Q: How does a small helical binder cover a site where greasy side chains lie among exposed backbone groups and polar residues? The target is a methylated-DNA--[protein]-cysteine S-methyltransferase from the Terrabacteria group.

Target: MRISLFSTPPGWIATAWSRIGLQALALPQPGPGEAMAALARELNKCLSNLPEPSFPQSPAAALEEEVLRYFAGEKVAFSTIIDFSGYTPFQKRVLELVRSIPAGEVRTYGQVALQAGLPKGARAVGGVMRANRTPLVIPCHRVLAAGGKLGGFGGGLDMKRYLLKLEGYNPENTQNA

Starting 71-residue binder: SLDQAFKELVAPQTLEELAAAAKGYRREWRKFAKEYKKKGKHSGDEERKFQKAQLYNYILKDLLEWLASQQ

The predicted pose of the binder on its target:
Amino acid sequence: MRISLFSTPPGWIATAWSRIGLQALALPQPGPGEAMAALARELNKCLSNLPEPSFPQSPAAALEEEVLRYFAGEKVAFSTIIDFSGYTPFQKRVLELVRSIPAGEVRTYGQVALQAGLPKGARAVGGVMRANRTPLVIPCHRVLAAGGKLGGFGGGLDMKRYLLKLEGYNPENTQNA
Amino acid sequence: SLDQAFKELVAPQTLEELAAAAKGYRREWRKFAKEYKKKGKHSGDEERKFQKAQLYNYILKDLLEWLASQQ
Repeated sequence: MRISLFSTPPGWIATAWSRIGLQALALPQPGPGEAMAALARELNKCLSNLPEPSFPQSPAAALEEEVLRYFAGEKVAFSTIIDFSGYTPFQKRVLELVRSIPAGEVRTYGQVALQAGLPKGARAVGGVMRANRTPLVIPCHRVLAAGGKLGGFGGGLDMKRYLLKLEGYNPENTQNA
Repeated sequence: SLDQAFKELVAPQTLEELAAAAKGYRREWRKFAKEYKKKGKHSGDEERKFQKAQLYNYILKDLLEWLASQQ
């Protein structure tokens, strides 16, 4: 496993990589110590065994460049290969559907459930959003509750509002305060 | 203690402070792991605590390697 950290305008991001791809991403935190703790929480979501031994290279620099362009306001489609190890087939299917949501657009949990073939599965989709180890690259912040309400978000609702506004979606001025 | 070393791990505002806190956590984890082995039999809660602490130790090992490579 390879670790990297970098600073962005909203805070520190930490990433963890396997030989396959991105295993986990910590959304921006106030400091690098907090970013590492957040990264460990993401890795713990589906890793029950010891991590793999270190390897000499990772594509962290390419993701860092894309993330910095994203926070500068560009509509970035992250090219990062994700390590889906430890997800169920249903979890992977939902995460891939969510990854396809363009910046500036949103879906409801119910709309994602319908696309996944589970029309009554909005709660199940919510569970997948909580299991997402790689937020931002898989944009779970673009999945909202019905009626324009934000729903939950692992990085907190202030971060969810920030990411949506950066992408050009304005959910509602009175609920963003 | 391991709990105290974790609190010190979260506070750093610089990469240098984080490196020092990571070394401190790994030192406390080695002590904790020795005591864990000596006990021999553990509850489910104790096993989960050990697995989580072990994950942090491996993450911090890779962090320290990455920091050394940044020079």

A: It has to bury the nonpolar surface without stranding polar groups. Every structure and binding outcome here comes from computation rather than measurement.

Q: The start is the current lead. One design has Q to W at position 13, L to V at position 15 and L to Y at position 63. Q13 grazes the target around P32, L15 rests on target W12 and P32, and L63 on target M36. Is predicted binding tighter or looser?

A: Far looser. Y63 hydrogen-bonds to the target G33 backbone, but the pose shifts, W13 and V15 hold no steady contact, and binder L18 leaves target P32 and M36. No single mutation can be blamed.

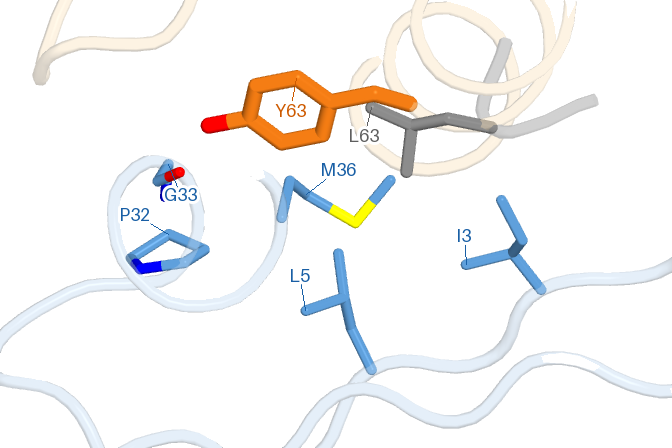
L to Y at position 63 near target G33 and M36, with the old side chain gray, the new orange and target residues blue. Throughout, dashed lines are the polar contacts of just the one model drawn; the text goes by what most predictions agree on, which may be fewer bonds.

Q: Take L to E at position 15, I to K at position 59 and D to E at position 62. L15 touches target W12 and P32, I59 target A40 and L43, and D62 target I3 and S54. True or false: predicted binding stays about equal?

A: False; it is far worse, with no reliable pose. Putting charges on two nonpolar patches is a likely cause.

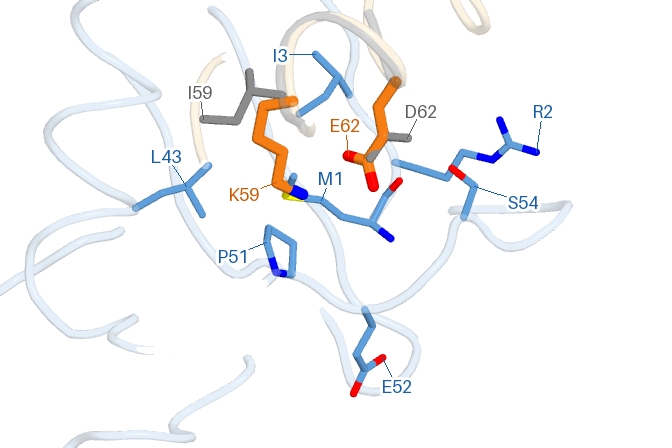
I to K at position 59 and D to E at position 62, laid onto the earlier pose near target I3, L43 and S54.

Q: Binder loop residue P12 brushes target G31, P32 and G33. What does P to A at position 12 do to engagement?

A: It is predicted to be far stronger, making this the current lead. A12 forms a backbone-to-backbone hydrogen bond with target G33, and binder Y56 gains target A37. Alanine has the amide hydrogen and flexibility that proline lacks, and either may enable that bond.

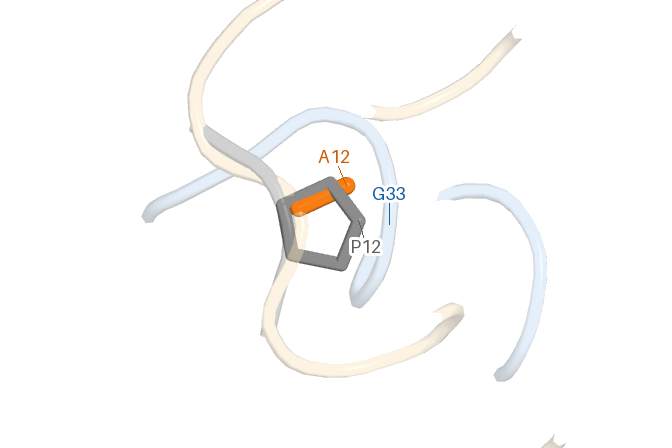
P to A at position 12 beside target G33.

Q: Consider V to K at position 10, L to R at position 18 and L to I at position 63. V10 skims target G33, E34 and A37, L18 covers target P32 and M36, and L63 also meets M36. An improvement?

A: No, a large predicted regression, without a dependable pose. Arginine may suit the nonpolar patch poorly, though its effect is not isolated.

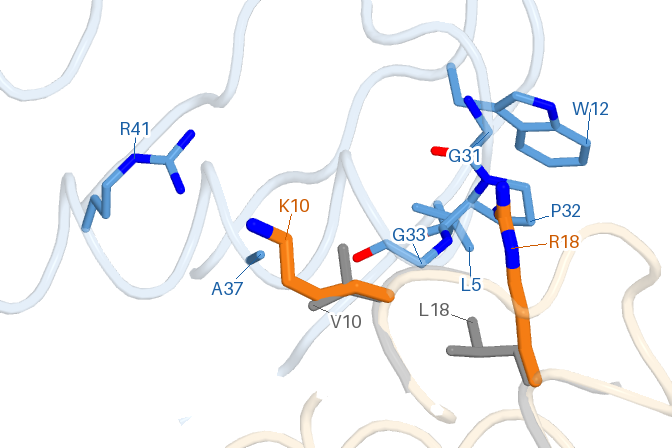
L to R at position 18 and V to K at position 10, laid onto the earlier pose near target P32 and A37.

Q: Binder L15 leans on target W12. Which way does binding move with L to P at position 15?

A: The prediction stays flat. Proline still meets W12, so a compact nonpolar ring apparently suffices. The current lead keeps leucine.

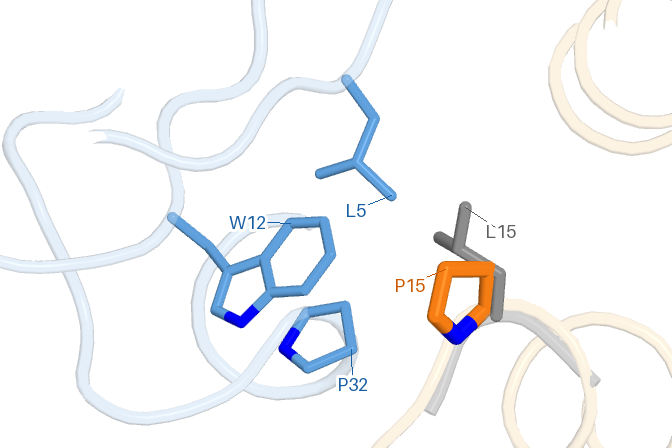
L to P at position 15 beside target W12.

Q: Binder Y56 lies against target A37 and A40. Does Y to M at position 56 tighten or loosen binding?

A: It tightens predicted binding, and this becomes the current lead. M56 keeps A40, while binder F6 picks up A37 and binder L55 gains target L43. A slimmer, flexible side chain may let its neighbours settle against the target helix.

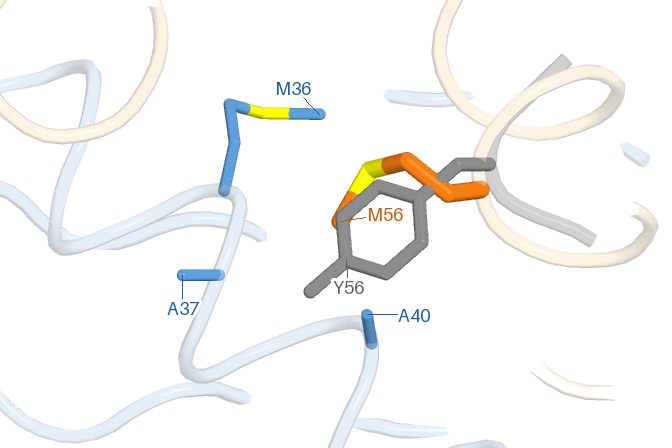
Y to M at position 56 near target A37 and A40.

Q: Binder I59 contacts target I3, A40 and L43. Is it true that I to F at position 59 leaves modelled binding about equal?

A: No, it is far worse. The ring adds target M36 and L39, but binder F6 loses target A37, and binder L55 loses target L43 and N44. Its rigid bulk probably wedges them away.

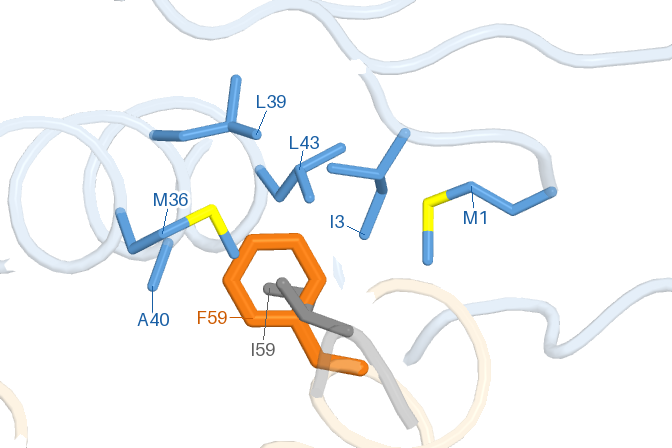
I to F at position 59 among target M36, L39, A40 and L43.

Q: What follows from L to S at position 9, L to S at position 55 and Y to W at position 58? L9 grazes target G33, L55 covers target L43, N44 and P51, and Y58 also meets P51.

A: Weaker predicted engagement. S9 still grazes G33, S55 hydrogen-bonds to N44 and W58 adds target L50, but binder L18, E65 and Y58's helix-mate W66 each lose a contact. Giving up leucine's packing at 55 may contribute.

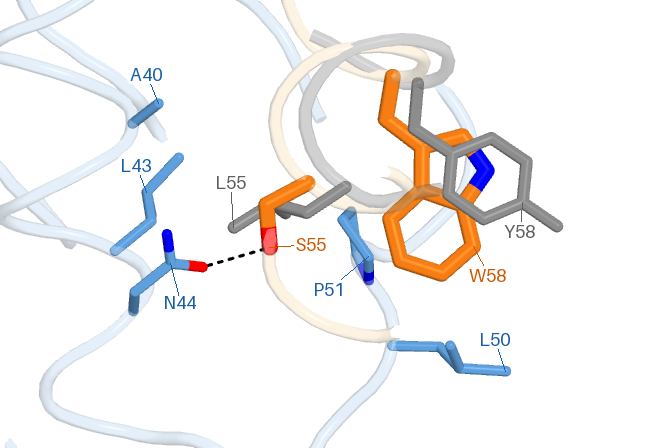
L to S at position 55 and Y to W at position 58 near target N44, L50 and P51.

Q: Now Y to H at position 58, W to Y at position 66 and S to E at position 69. Y58 touches target P51, W66 lies along target I3, S4 and L5, and S69 has no lasting partner. Is this an improvement?

A: Yes, a predicted improvement, and all three enter the current lead. H58 keeps P51, Y66 keeps its packing and hydrogen-bonds to the L5 backbone, and E69 forms a salt bridge with target R2. These bonds to the strand plausibly outweigh binder I59 losing target I3 and binder D62 losing target S54, but the credit cannot be divided.

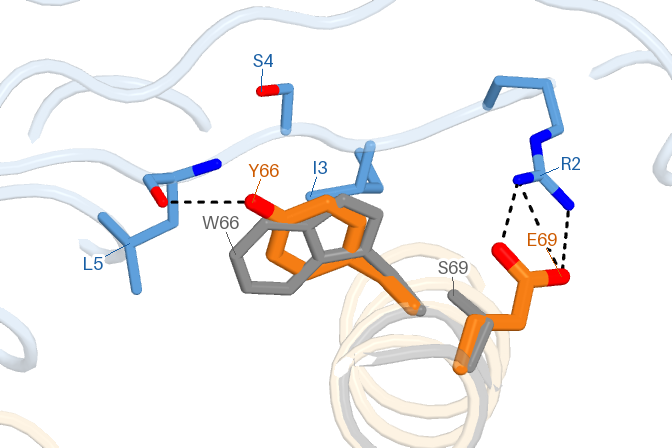
W to Y at position 66 and S to E at position 69 along target R2 through L5.

Q: Binder I59 sits on target A40 and L43. Where does binding go with I to V at position 59?

A: Nowhere much, by prediction. Valine trades those contacts for target M1, while binder L55 gains target P51, perhaps compensating. Isoleucine stays.

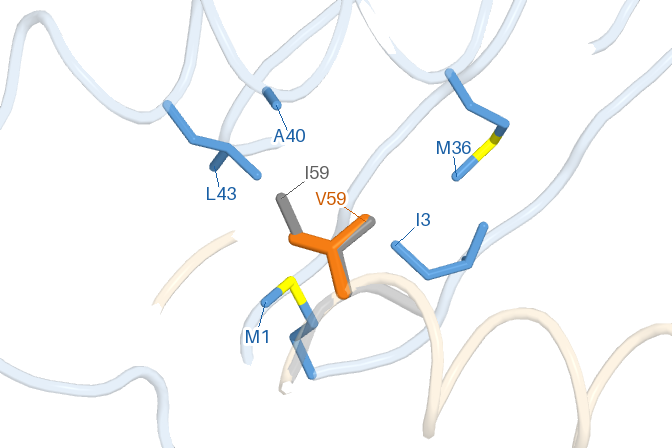
I to V at position 59 near target M1, A40 and L43.

Q: Binder L9 only skims target G33. Tighter or looser with L to R at position 9?

A: Far looser in the model. R9 brushes target G33, M36 and A37, while binder F6 and M56 lose target A37 and A40, respectively. A long, charged side chain may disturb that packing.

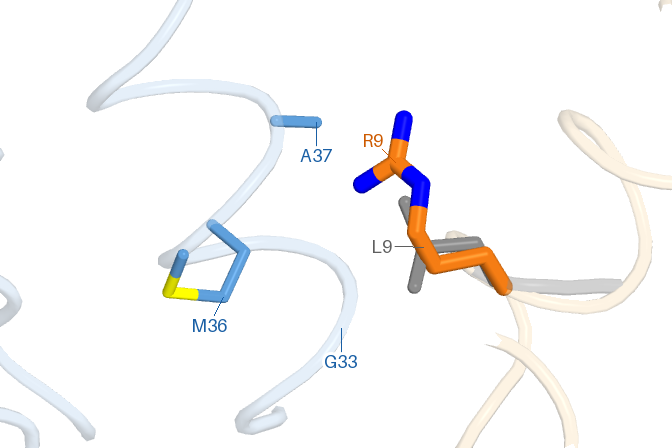
L to R at position 9 near target G33, M36 and A37.

Q: Binder A12 bonds through its backbone to target G33. True or false: A to L at position 12 is predicted to bind about equally?

A: False; it is worse. L12 merely grazes target G31 through G33, the hydrogen bond disappears, and packing on target M36 and A40 thins. Leucine also has an amide hydrogen, so small size seems to matter.

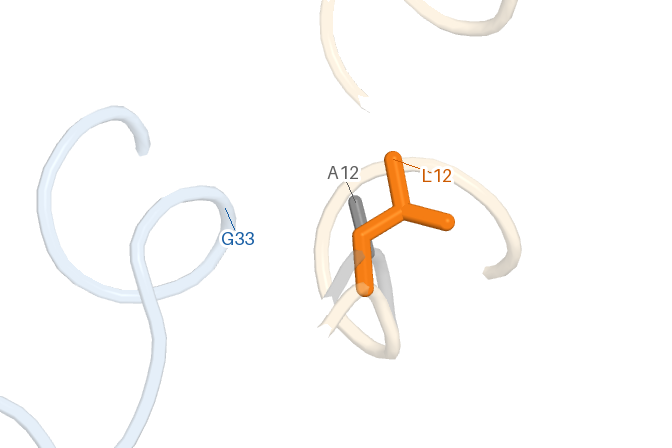
A to L at position 12 beside target G33.

Q: Binder V10 lightly touches target G33, E34 and A37. What is expected from V to N at position 10?

A: Essentially unchanged engagement, so valine stays. Asparagine makes the same glancing contacts, suggesting that this position tolerates a small polar group.

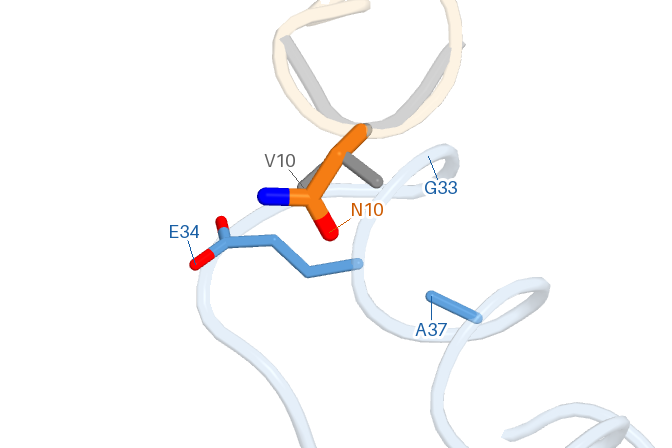
V to N at position 10 near target G33, E34 and A37.

Q: Does I to M at position 59 improve on isoleucine's fit against target A40 and L43?

A: No, predicted binding is neither better nor worse. Methionine adds target M36 and L39, but binder F6, L55 and M56 each lose a contact, which may cancel the gain.

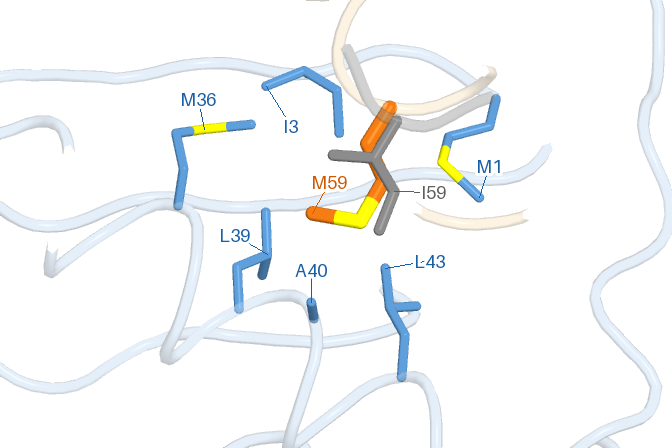
I to M at position 59 among target M36, L39, A40 and L43.

Q: Binder loop residue T14 just reaches target P32. Which direction does binding take with T to I at position 14?

A: Sharply downward in the prediction, with no trustworthy pose. That faint contact does not explain it. Threonine can cap the start of a helix, so it may support the binder's own shape.

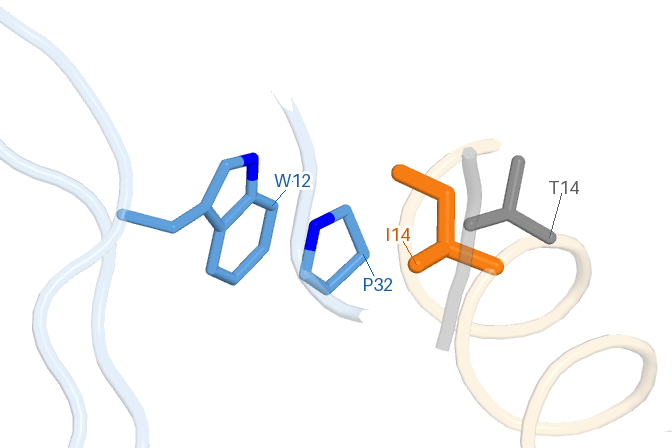
T to I at position 14, laid onto the earlier pose near target W12 and P32.

Q: Take S to D at position 43, N to S at position 57 and H to E at position 58. Of these binder residues, only H58 has a steady partner, target P51. Tighter or looser?

A: Looser, as modelled. D43 and S57 make no steady contact, and E58 scarcely reaches P51. Losing a ring against proline may be responsible, though the other mutations could contribute.

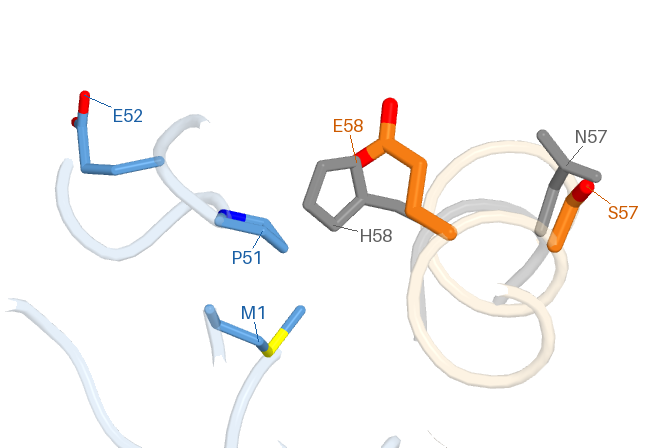
H to E at position 58 and N to S at position 57, with target P51 and E52.

Q: Binder I59 still meets target A40 and L43. Is it true that I to L at position 59 leaves predicted binding about equal?

A: True. Leucine keeps both and adds target M1, while binder M56 loses A40. Similar size and greasiness probably make it an even trade.

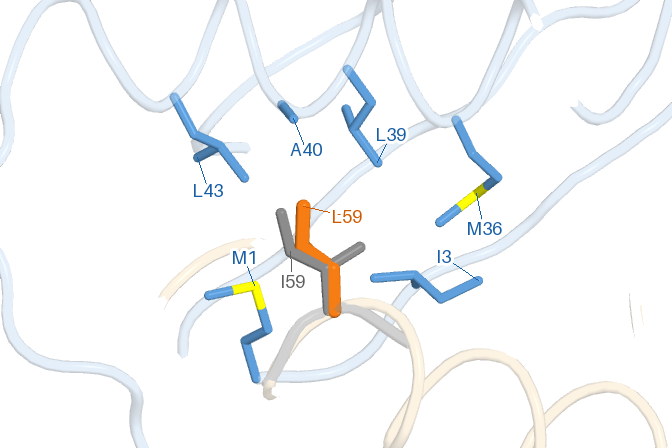
I to L at position 59 near target M1, A40 and L43.

Q: What comes of E to A at position 16, F to Y at position 32 and D to S at position 62? Binder E16 and F32 lack steady target contacts, while D62 touches target M1 and hydrogen-bonds to its backbone.

A: No real change in predicted engagement. A16 and Y32 remain without partners. S62 keeps the bond and touches target I3, so the charge appears dispensable.

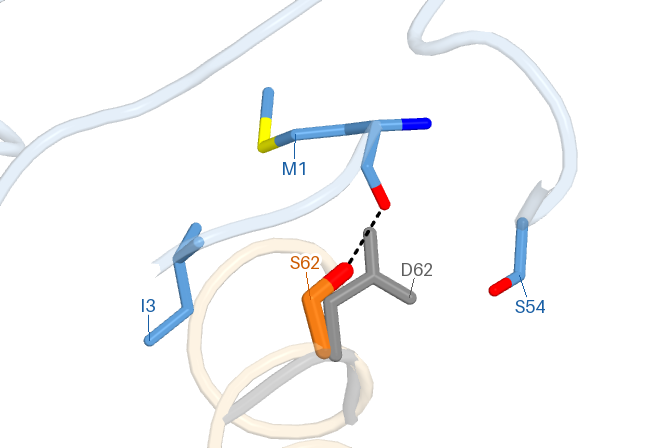
D to S at position 62 near target M1 and I3.

Q: Which design is best overall?

A: The current lead, carrying A12, M56, H58, Y66 and E69, which is predicted to bind far better than the start.

Its sequence: SLDQAFKELVAAQTLEELAAAAKGYRREWRKFAKEYKKKGKHSGDEERKFQKAQLMNHILKDLLEYLAEQQ

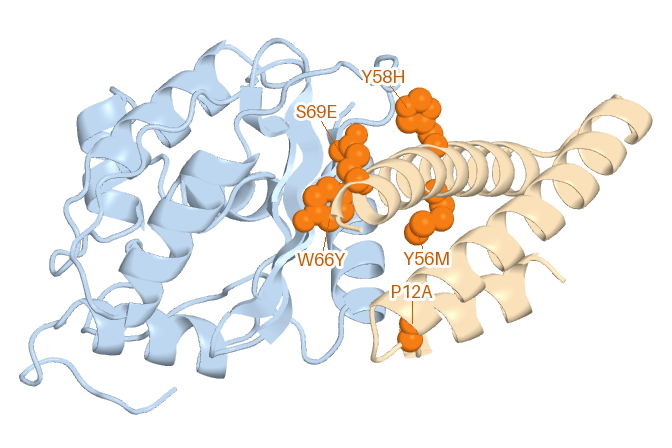
The whole final complex, with the target pale blue, the binder pale orange and side chains that differ from the start as orange spheres.

Q: What does this target want from a binder?

A: The predictions favor a nonpolar centre: binder F6, L55, M56 and I59 against target A37, A40, L43 and N44, and binder L15, L18 and L63 over target W12, P32, M36 and I3. Methionine is preferred to tyrosine at binder position 56, while 59 accepts isoleucine, valine, leucine or methionine. Position 12 is best as a small alanine whose backbone can reach target G33.

Around that centre, they favor a ring at binder position 58 against target P51, together with binder Y66 bonding to the target L5 backbone and binder E69 pairing with target R2. Polar side chains at binder positions 62 and 65 supply hydrogen bonds to target M1 and S54.

On the binder, they argue against proline or leucine at 12, phenylalanine at 59, arginine at 9 and isoleucine in place of T14. Charges at 15, 18 and 59 also look worth avoiding, though that evidence comes only from combined mutations.